# Antibody replacements against a bacterial PIN domain-containing protein

The target, a bacterial PIN domain-containing protein: MSYLLDTHVFLWALSNPDRIRSEIRALILNPLYPVFISAISAVEISIKQTLGKLQAPNNLEQEIEKRGFQTLALEYRHGARLRHLPNHHQDPFDRLLLAQALEESLTLITHDKKLTSYSAKVLLT

The starting antibody Fv (H: heavy, L: light, each numbered sequentially; unprefixed residues are the target's): VH: QVQLQESGPGLVKPSETLSLTCTVSGYSINRDDRLGWIRQPPGKGLEWIGSIEYDGSAYYNPSLKTRVTISVDTSKNQFSLKLSSVTAADTAVYYCARTVFYGDDDDDDDDKVSEIWGQGTMVTVSS VL: QSALTQPPSASGSPGQSVTISCTGTSSDDSGPVSISWYQQHPGKAPKLMIYENSHRPSGVPDRFSGSKSGNTASLTVSGLQAEDEADYYCSSSSFSSDRVFGGGTKLTVL

Predicted starting complex, target first:
């Protein structure tokens, strides 16, 4: 089973571990399960930091490597999949992460309960 | 208003099991809760015993792990501590605590925490 | 298991600033470490003053501030008042769900 962290869960894994449920932290620590960080999250962090809505460490790529996470590139087919998702959620980054998770057969780990209405491939933390 | 209250025997004999219950009032235990037990021997510092979440996932201080069990009963809105094979070294004030992190995905500036402790209950291990 | 070291005591006069250190706060192999600070008056339960290194819960005065740099976390109490006389504990939580408390610091207001 392979996992994709949403942007907030990724940032919590770096600085705020108590915000992640302990069962989910155990999954993330298990080296048998690949954990991906999307390029979509790099875009979200950059945009929201510029707006003053989010704070993140400066060395995110180094932190990804240090924790044994893998980066996941954004491809045209990921964005194209977004058109086929129901529009139940306002945050375009979360919808795009979900679209990417579906295309790549990943389980999306998120704190956002609204995303559970889209797919069984969402793990709520 | 959320309140936590420890309950259980204040005197436990050596080699027996210390058993405490924390009753939560004012709201229902849910997936956002982080529930914990902490103790403080008289005149000494705080020691974390363990934590549990609503689904029964529990984590324990490695020094106590072989003797401690923490459980949760969401239907009674309670969580509990059992510490087996007690000695005089287990004499302490025992606290239960609950932590919740509030905040939405889009606004870290409004992230908040609520942490509430019980009043504590003294447990003495003596013949 | 990480150990957190605090000075056993600290003191200051009313209106001054006092800083309490907590050493041993670096990340370990299981991930990052998040530092909290607790205030405890005699006979009372601890009260959370700082969480996630530097954030204050609602209701905690802004004269309490926290920071973390390298292996050391710090709690600074500015504008010291008589009611600040208490024991102060740092606590760490790690990604692996372990939690450790420092030995505590008795703050005296002169």
């Amino acid at each position: 089973m392979s996992y994709l962290l949403d942007t907030h869960v990724f940032l919590w894994a770096l600085s705020n571990p108590d915000r992640i449920r302990s069962e989910i932290r155990a999954l993330i620590l298990n080296p048998l399960y690949p954990v991906f960080i999307s390029a979509i999250s790099a875009v979200e962090i950059s945009i929201k930091q510029t707006l003053g809505k989010l704070q993140a460490p400066n060395n995110l790529e180094q932190e990804i490597e240090k924790r044994g996470f893998q980066t996941l590139a954004l491809e045209y087919r990921h964005g194209a999949r977004l058109r086929h998702l129901p529009n139940h959620h306002q945050d375009p980054f979360d919808r795009l992460l979900l679209a990417q998770a579906l295309e790549e057969s990943l389980t999306l780990i998120t704190h956002d309960k609204k995303l559970t209405s889209y797919s069984a491939k969402v793990l709520l933390t | 208003q959320v309140q936590l209250q420890e309950s259980g025997p204040g005197l436990v004999k050596p080699s027996e099991t210390l058993s405490l219950t924390c009753t939560v009032s004012g709201y229902s235990i849910n997936r956002d809760d982080r529930l914990g037990w902490i103790r403080q021997p008289p005149g000494k510092g705080l020691e974390w015993i363990g934590s549990i979440e609503y689904d029964g996932s529990a984590y324990y201080n490695p020094s106590l792990k072989t003797r401690v069990t923490i459980s949760v009963d969401t239907s009674k809105n309670q969580f509990s501590l059992k510490l087996s094979s007690v000695t005089a070294a287990d004499t302490a004030v025992y606290y239960c605590a609950r932590t919740v992190f509030y905040g939405d995905d889009d606004d870290d500036d409004d992230d908040k925490v609520s942490e509430i402790w019980g009043q504590g209950t003294m447990v003495t291990v003596s013949s | 298991q990480s150990a957190l070291t605090q000075p056993p005591s600290a003191s200051g006069s009313p209106g001054q600033s006092v800083t309490i250190s907590c050493t041993g706060t670096s990340s370990d192999d299981s991930g990052p470490v998040s530092i909290s600070w607790y205030q405890q008056h005699p006979g009372k339960a601890p009260k959370l003053m700082i969480y996630e290194n530097s954030h204050r819960p609602s209701g905690v005065p802004d004269r309490f501030s926290g920071s973390k740099s390298g292996n050391t976390a710090s709690l600074t109490v500015s504008g010291l008042q008589a009611e600040d006389e208490a024991d102060y504990y740092c606590s760490s939580s790690s990604f692996s769900s372990d939690r450790v408390f420092g030995g505590g610091t008795k703050l005296t207001v002169l």

All structures and binding outcomes here are computed predictions, with no affinity measurements behind them.

## Design 1

Q: Should I worry about H:R31Y, L:S94E and L:S97D?

A: Yes, predicted binding worsens sharply. In the starting design, H:Arg31 (CDR-H1) hydrogen-bonds to the backbone of His111 and Thr125. In CDR-L3, L:Ser97 hydrogen-bonds to Arg25 and L:Ser94 grazes Pro17. The variant cannot be placed reliably, so its contacts are unknown.

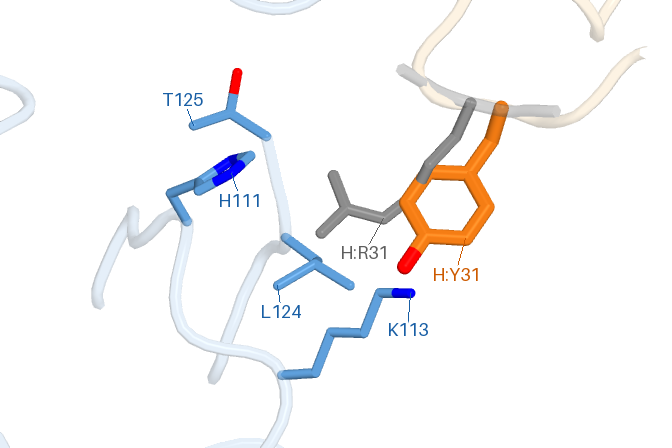
H:R31Y overlaid on the earlier pose near His111, Lys113, Leu124 and Thr125, with the old side chain gray, the new one orange and the target blue. Here and below, any dashes link polar atoms that lie close in one sampled model; the description keeps to bonds found in a majority of the models.

## Design 2

Q: How do H:E53A and L:S97D rate?

A: Most likely harmful. H:Glu53 (CDR-H2) lies against Arg21 and hydrogen-bonds to Ser22, which alanine's methyl group cannot do. L:Asp97 loses serine's bond to Arg25, despite offering an opposite charge. Either loss could matter.

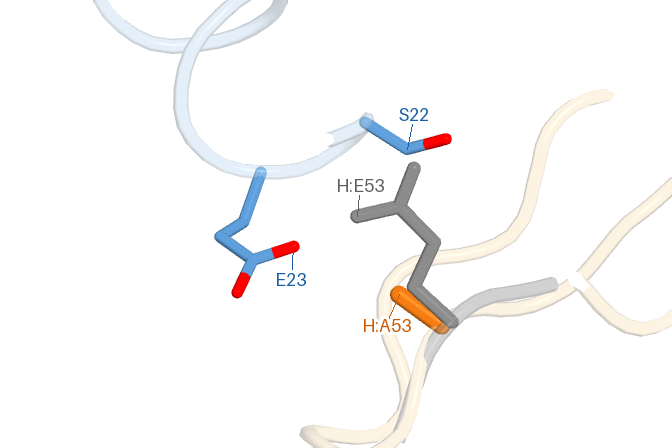
H:E53A near Ser22 and Glu23, with the old binder overlaid on the new pose.

## Design 3

Q: What is the net effect of H:R31G, H:D105Y and L:S93T?

A: A large predicted loss. Glycine removes the bonding side chain of H:Arg31, and threonine adds a branch where L:Ser93 (CDR-L3) hydrogen-bonds to Asp18. Tyrosine removes the charge of H:Asp105 (CDR-H3) near Asp94 and Asp112, but no dependable pose emerges to show any relief.

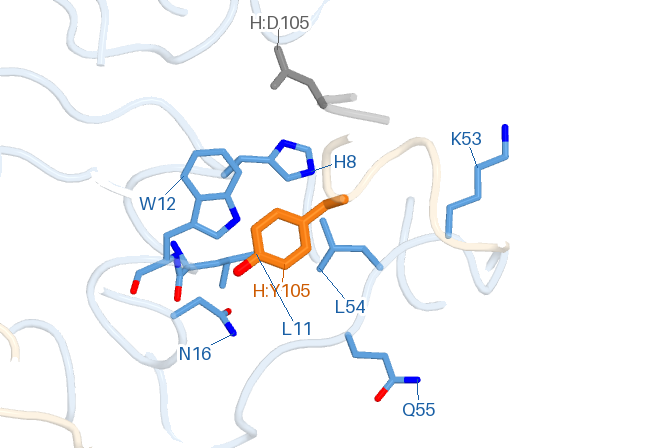
H:D105Y overlaid on the earlier pose near His8, Leu11, Trp12 and Leu54.

## Design 4

Q: With H:F101Y and H:Y102N, is the binder better, worse or equivalent?

A: Better, by prediction, and this becomes the working design. In CDR-H3, H:Tyr101 rests on Asp18 and Arg19 as phenylalanine did, while H:Asn102 remains peripheral. Nearby, H:Asp32 gains a hydrogen bond to His111, and the H:Asp111 backbone gains one to Arg19. The benefit may therefore come from how the loops settle.

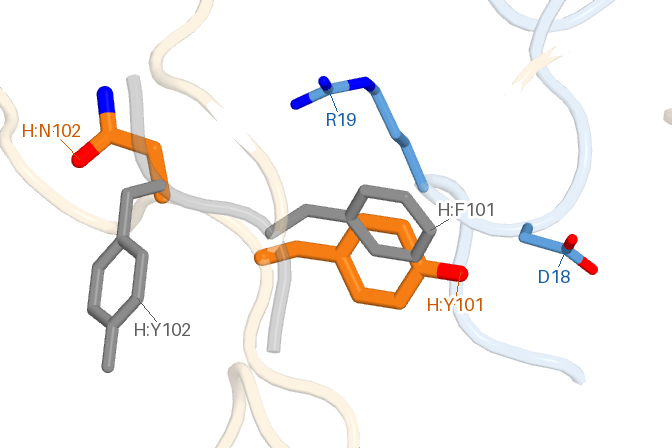
H:F101Y and H:Y102N beside Asp18 and Arg19.

## Design 5

Q: Could H:R31D, H:R34K and H:D109Y hurt binding?

A: Yes, it is predicted to weaken. H:Asp31 trades arginine's backbone bonds for a salt bridge with Lys113. H:Lys34 (CDR-H1) loses arginine's bonds to the Asp18 and Arg19 backbone. H:Tyr109 (CDR-H3) newly reaches His8 and Leu54, but the additions apparently fail to cover the losses.

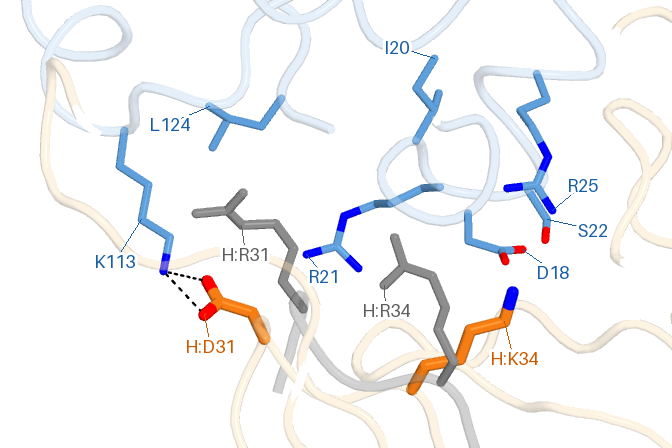
H:R34K and H:R31D with Asp18, Arg21, Arg25, Lys113 and Leu124.

## Design 6

Q: How would you rate H:Y101W, L:S30Y and L:S94W?

A: Probably harmful. H:Trp101 keeps tyrosine's contacts and adds a backbone bond to Arg19, while H:Asp32 loses its bond to His111. L:Tyr30 (CDR-L1) and L:Trp94 only skim the target, so their larger rings seem to bury little.

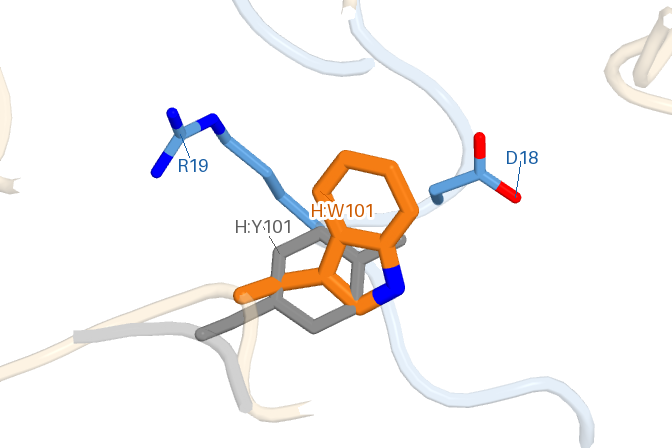
H:Y101W beside Asp18 and Arg19.

## Design 7

Q: What do H:Y59F, H:Y101F and H:N102Y do overall?

A: They bring a net loss in predicted binding. Position H:59 (CDR-H2) touches Ser22 with either ring. The other two replacements undo design 4, and the bond from H:Asp32 to His111 disappears. That supports the H:Tyr101 and H:Asn102 pair without separating their contributions.

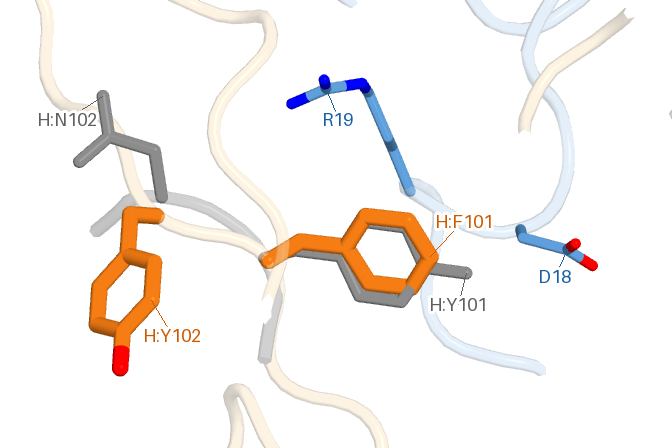
H:Y101F and H:N102Y beside Asp18 and Arg19.

## Design 8

Q: Do L:S34R and L:F95P make a better, worse or equivalent binder?

A: A much worse one, as modelled. L:Phe95 (CDR-L3) nestles among Ala13, Pro17, Arg25, Ile28 and Leu29. Proline keeps only the Pro17 contact and a backbone bond to Arg25. L:Arg34 (CDR-L1) reaches Ser15, but uncovering that largely hydrophobic patch probably costs more.

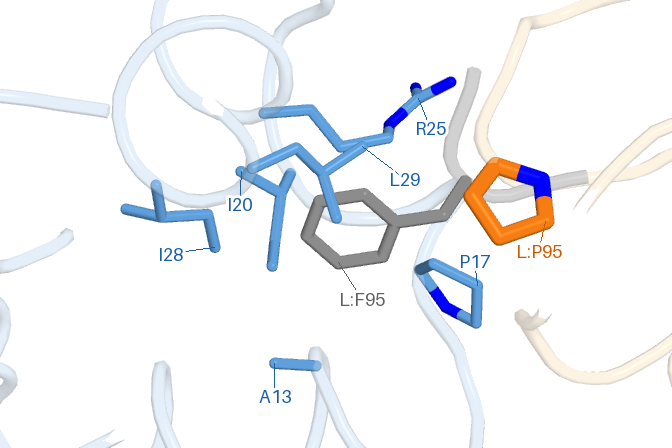
L:F95P among Ala13, Pro17, Arg25, Ile28 and Leu29.

## Design 9

Q: Are H:R31N, L:G31L and L:S34A cause for concern?

A: Yes, binding is expected to worsen. H:Asn31 loses arginine's contacts with His111, Leu124 and Thr125, plausibly because it is too short. In CDR-L1, L:Leu31 finds no lasting partner, and L:Ala34 is as marginal as serine was.

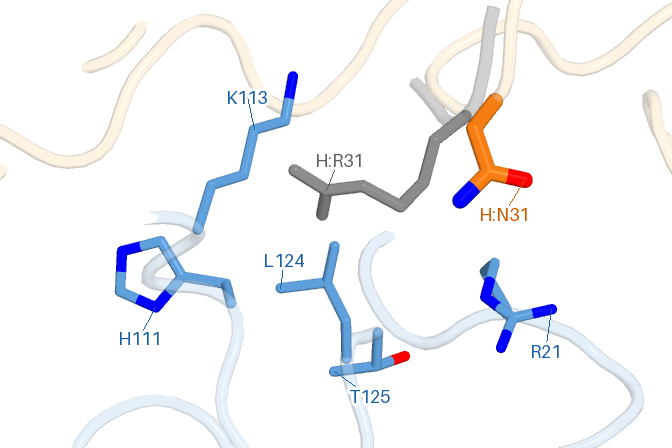
H:R31N with Arg21, His111, Leu124 and Thr125.

## Design 10

Q: What rating do H:D109W, L:E52Q and L:S94Y earn?

A: Very harmful, most likely. H:Trp109 covers new surface, including His8, Leu11 and Leu54, while L:Tyr94 merely brushes Pro17. However, neutral L:Gln52 (CDR-L2) loses glutamate's salt bridge with Arg19 and hydrogen bond to Asn16. H:Asp111 picks up both partners, so contacts alone do not explain so large a drop.

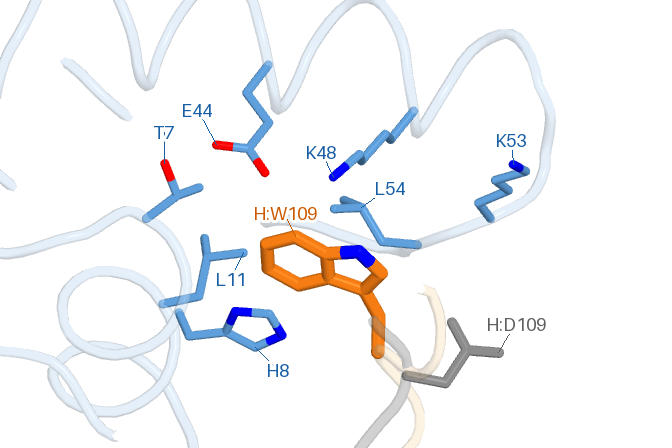
H:D109W among Thr7, His8, Leu11, Glu44, Lys48 and Leu54.

## Design 11

Q: What is the net result of H:G103Q, H:D110T and H:D111Q?

A: Essentially no predicted change. In CDR-H3, H:Gln103 grazes His111 and H:Thr110 gives up aspartate's contact with Trp12. H:Gln111 keeps the bond to Arg19, which runs through the binder's backbone and so may tolerate different side chains. The working design stays.

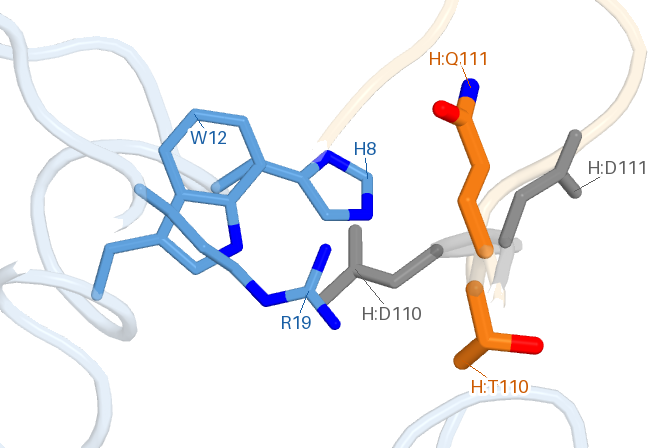
H:D111Q and H:D110T with His8, Trp12 and Arg19.

## Design 12

Q: Better, worse or equivalent with H:D55L, H:G103L and L:P32L?

A: Worse, by prediction. H:Asp55 (CDR-H2) loses its salt bridge with Arg21, and L:Pro32 (CDR-L1) its contact with Leu14. None of the three leucines settles against the target, so the added hydrophobic surface appears wasted.

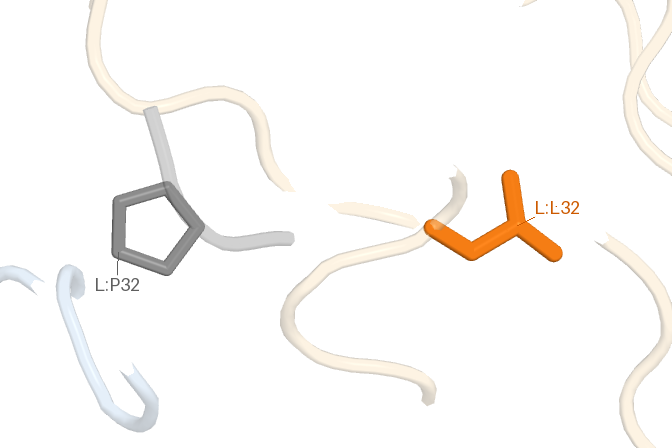
L:P32L, with the old binder overlaid on the new pose and no target residue close enough to draw.

## Design 13

Q: Should I worry about H:R34K, H:Y59F and L:P32F?

A: No, binding is predicted to improve, and this becomes the working design. The pose shifts. Where proline touched only Leu14, L:Phe32 spreads across Leu11, Leu14, Ser15, Gln55, Ala56 and Pro57, a surface well suited to a flat, nonpolar ring. H:Phe59 extends from Ser22 to Arg25, Ala26 and Leu29. H:Lys34 swaps arginine's backbone bonds for contact with Asp18 and a hydrogen bond to Ser22.

Both heavy-chain replacements appeared earlier in poorer designs, which points toward L:Phe32 or the combination, though nothing isolates it.

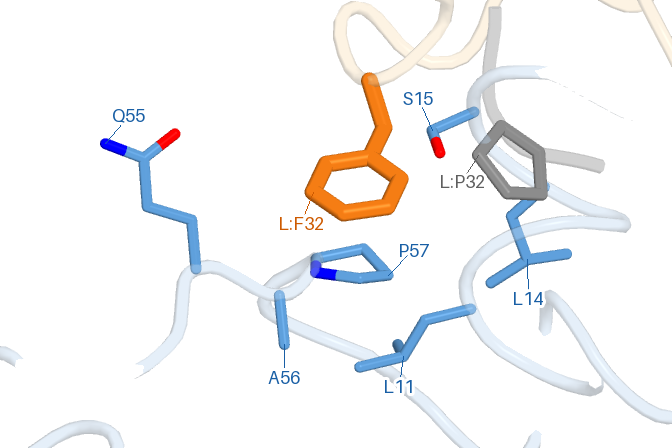
L:P32F among Leu11, Leu14, Ser15, Gln55, Ala56 and Pro57, with the old binder overlaid on the new pose.

## Design 14

Q: How do H:E53W, H:D111S and L:F32W rate?

A: Most likely harmful. H:Trp53 still touches Arg21 but loses glutamate's salt bridge with it and the bonds to Ser22. L:Trp32 holds Gln55 through Pro57 yet leaves Leu11, Leu14 and Ser15, suggesting a poorer fit. H:Ser111 still hydrogen-bonds to Arg19.

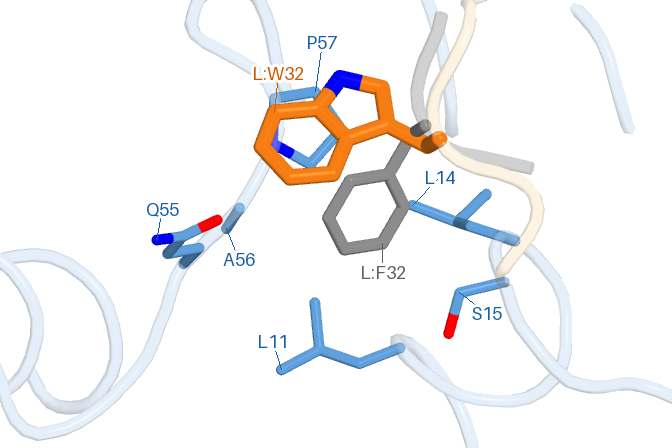
L:F32W with Leu11, Leu14, Ser15, Gln55, Ala56 and Pro57.

## Design 15

Q: What is the net effect of H:Y54L, H:D106T and L:S30K?

A: A large predicted loss. Both before and after, these CDR-H2, CDR-H3 and CDR-L1 positions touch the target faintly at most. Yet the pose moves, and H:Lys34 and H:Ser57 lose hold of Ser22. The cause may be indirect, as the replaced residues' own contacts explain little.

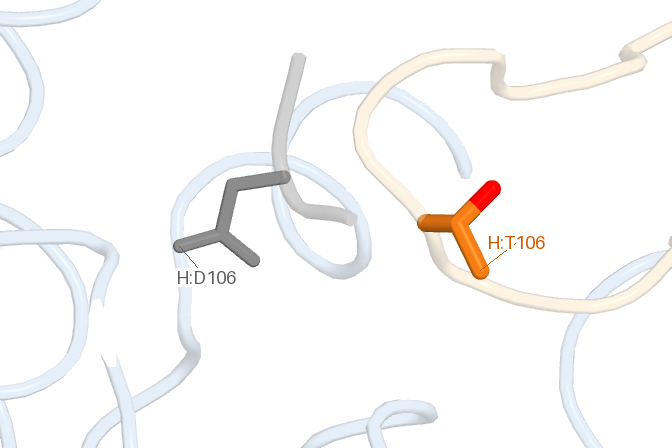
H:D106T, with the old binder overlaid on the new pose and no target residue close enough to draw.

## Design 16

Q: Do H:F59Y, H:D106N and L:Y51W leave the binder better, worse or equivalent?

A: About equivalent, as modelled, so the working design stays. H:Tyr59 keeps only Arg25 of phenylalanine's partners, and H:Asn106 stays clear of the target. Framework residue L:Trp51 leans on Arg19, which tyrosine only grazed, perhaps offsetting the loss.

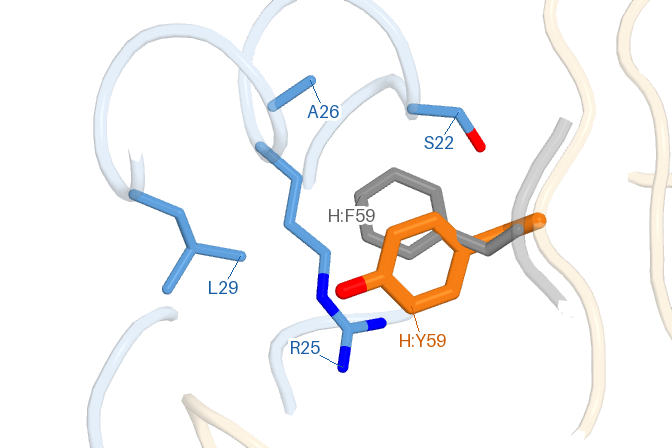
H:F59Y with Ser22, Arg25, Ala26 and Leu29.

## What this target wants

Design 13 is the best overall, with a confidently modelled interface and far better predicted binding than the start. It carries H:R34K, H:Y59F, H:F101Y, H:Y102N and L:P32F.

Its sequence: VH: QVQLQESGPGLVKPSETLSLTCTVSGYSINRDDKLGWIRQPPGKGLEWIGSIEYDGSAFYNPSLKTRVTISVDTSKNQFSLKLSSVTAADTAVYYCARTVYNGDDDDDDDDKVSEIWGQGTMVTVSS VL: QSALTQPPSASGSPGQSVTISCTGTSSDDSGFVSISWYQQHPGKAPKLMIYENSHRPSGVPDRFSGSKSGNTASLTVSGLQAEDEADYYCSSSSFSSDRVFGGGTKLTVL

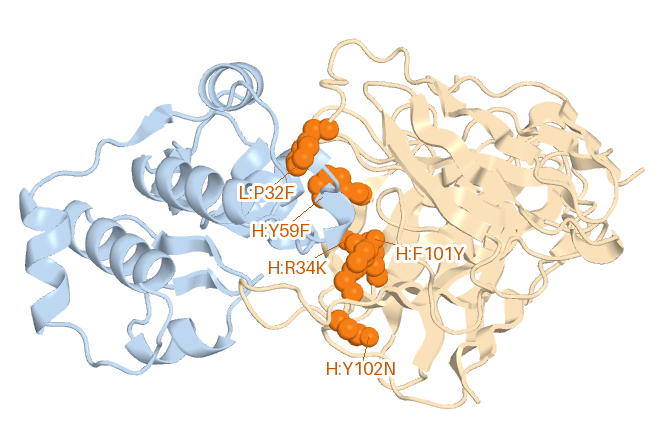
The final complex, with the target pale blue, the binder pale orange and the side chains changed from the start as orange spheres.

Because replacements came in groups, preferences at single positions are inferences. The predictions favor phenylalanine on two largely hydrophobic patches: L:Phe32 by Leu11, Leu14 and Pro57, and L:Phe95 by Ala13, Ile28 and Leu29. They also favor complementary polar partners along Asn16 to Ser22: acidic L:Glu52 for Arg19, H:Glu53 and H:Asp55 for Arg21, and L:Ser93 and basic L:Arg99 for Asp18.

Around that core, they favor keeping the long H:Arg31, H:Lys34 by Asp18 and Ser22, an aromatic ring at H:59, and H:Tyr101 paired with H:Asn102. They argue against removing the salt-bridging acids, shrinking L:Phe95, or adding bulk that finds nothing to rest against.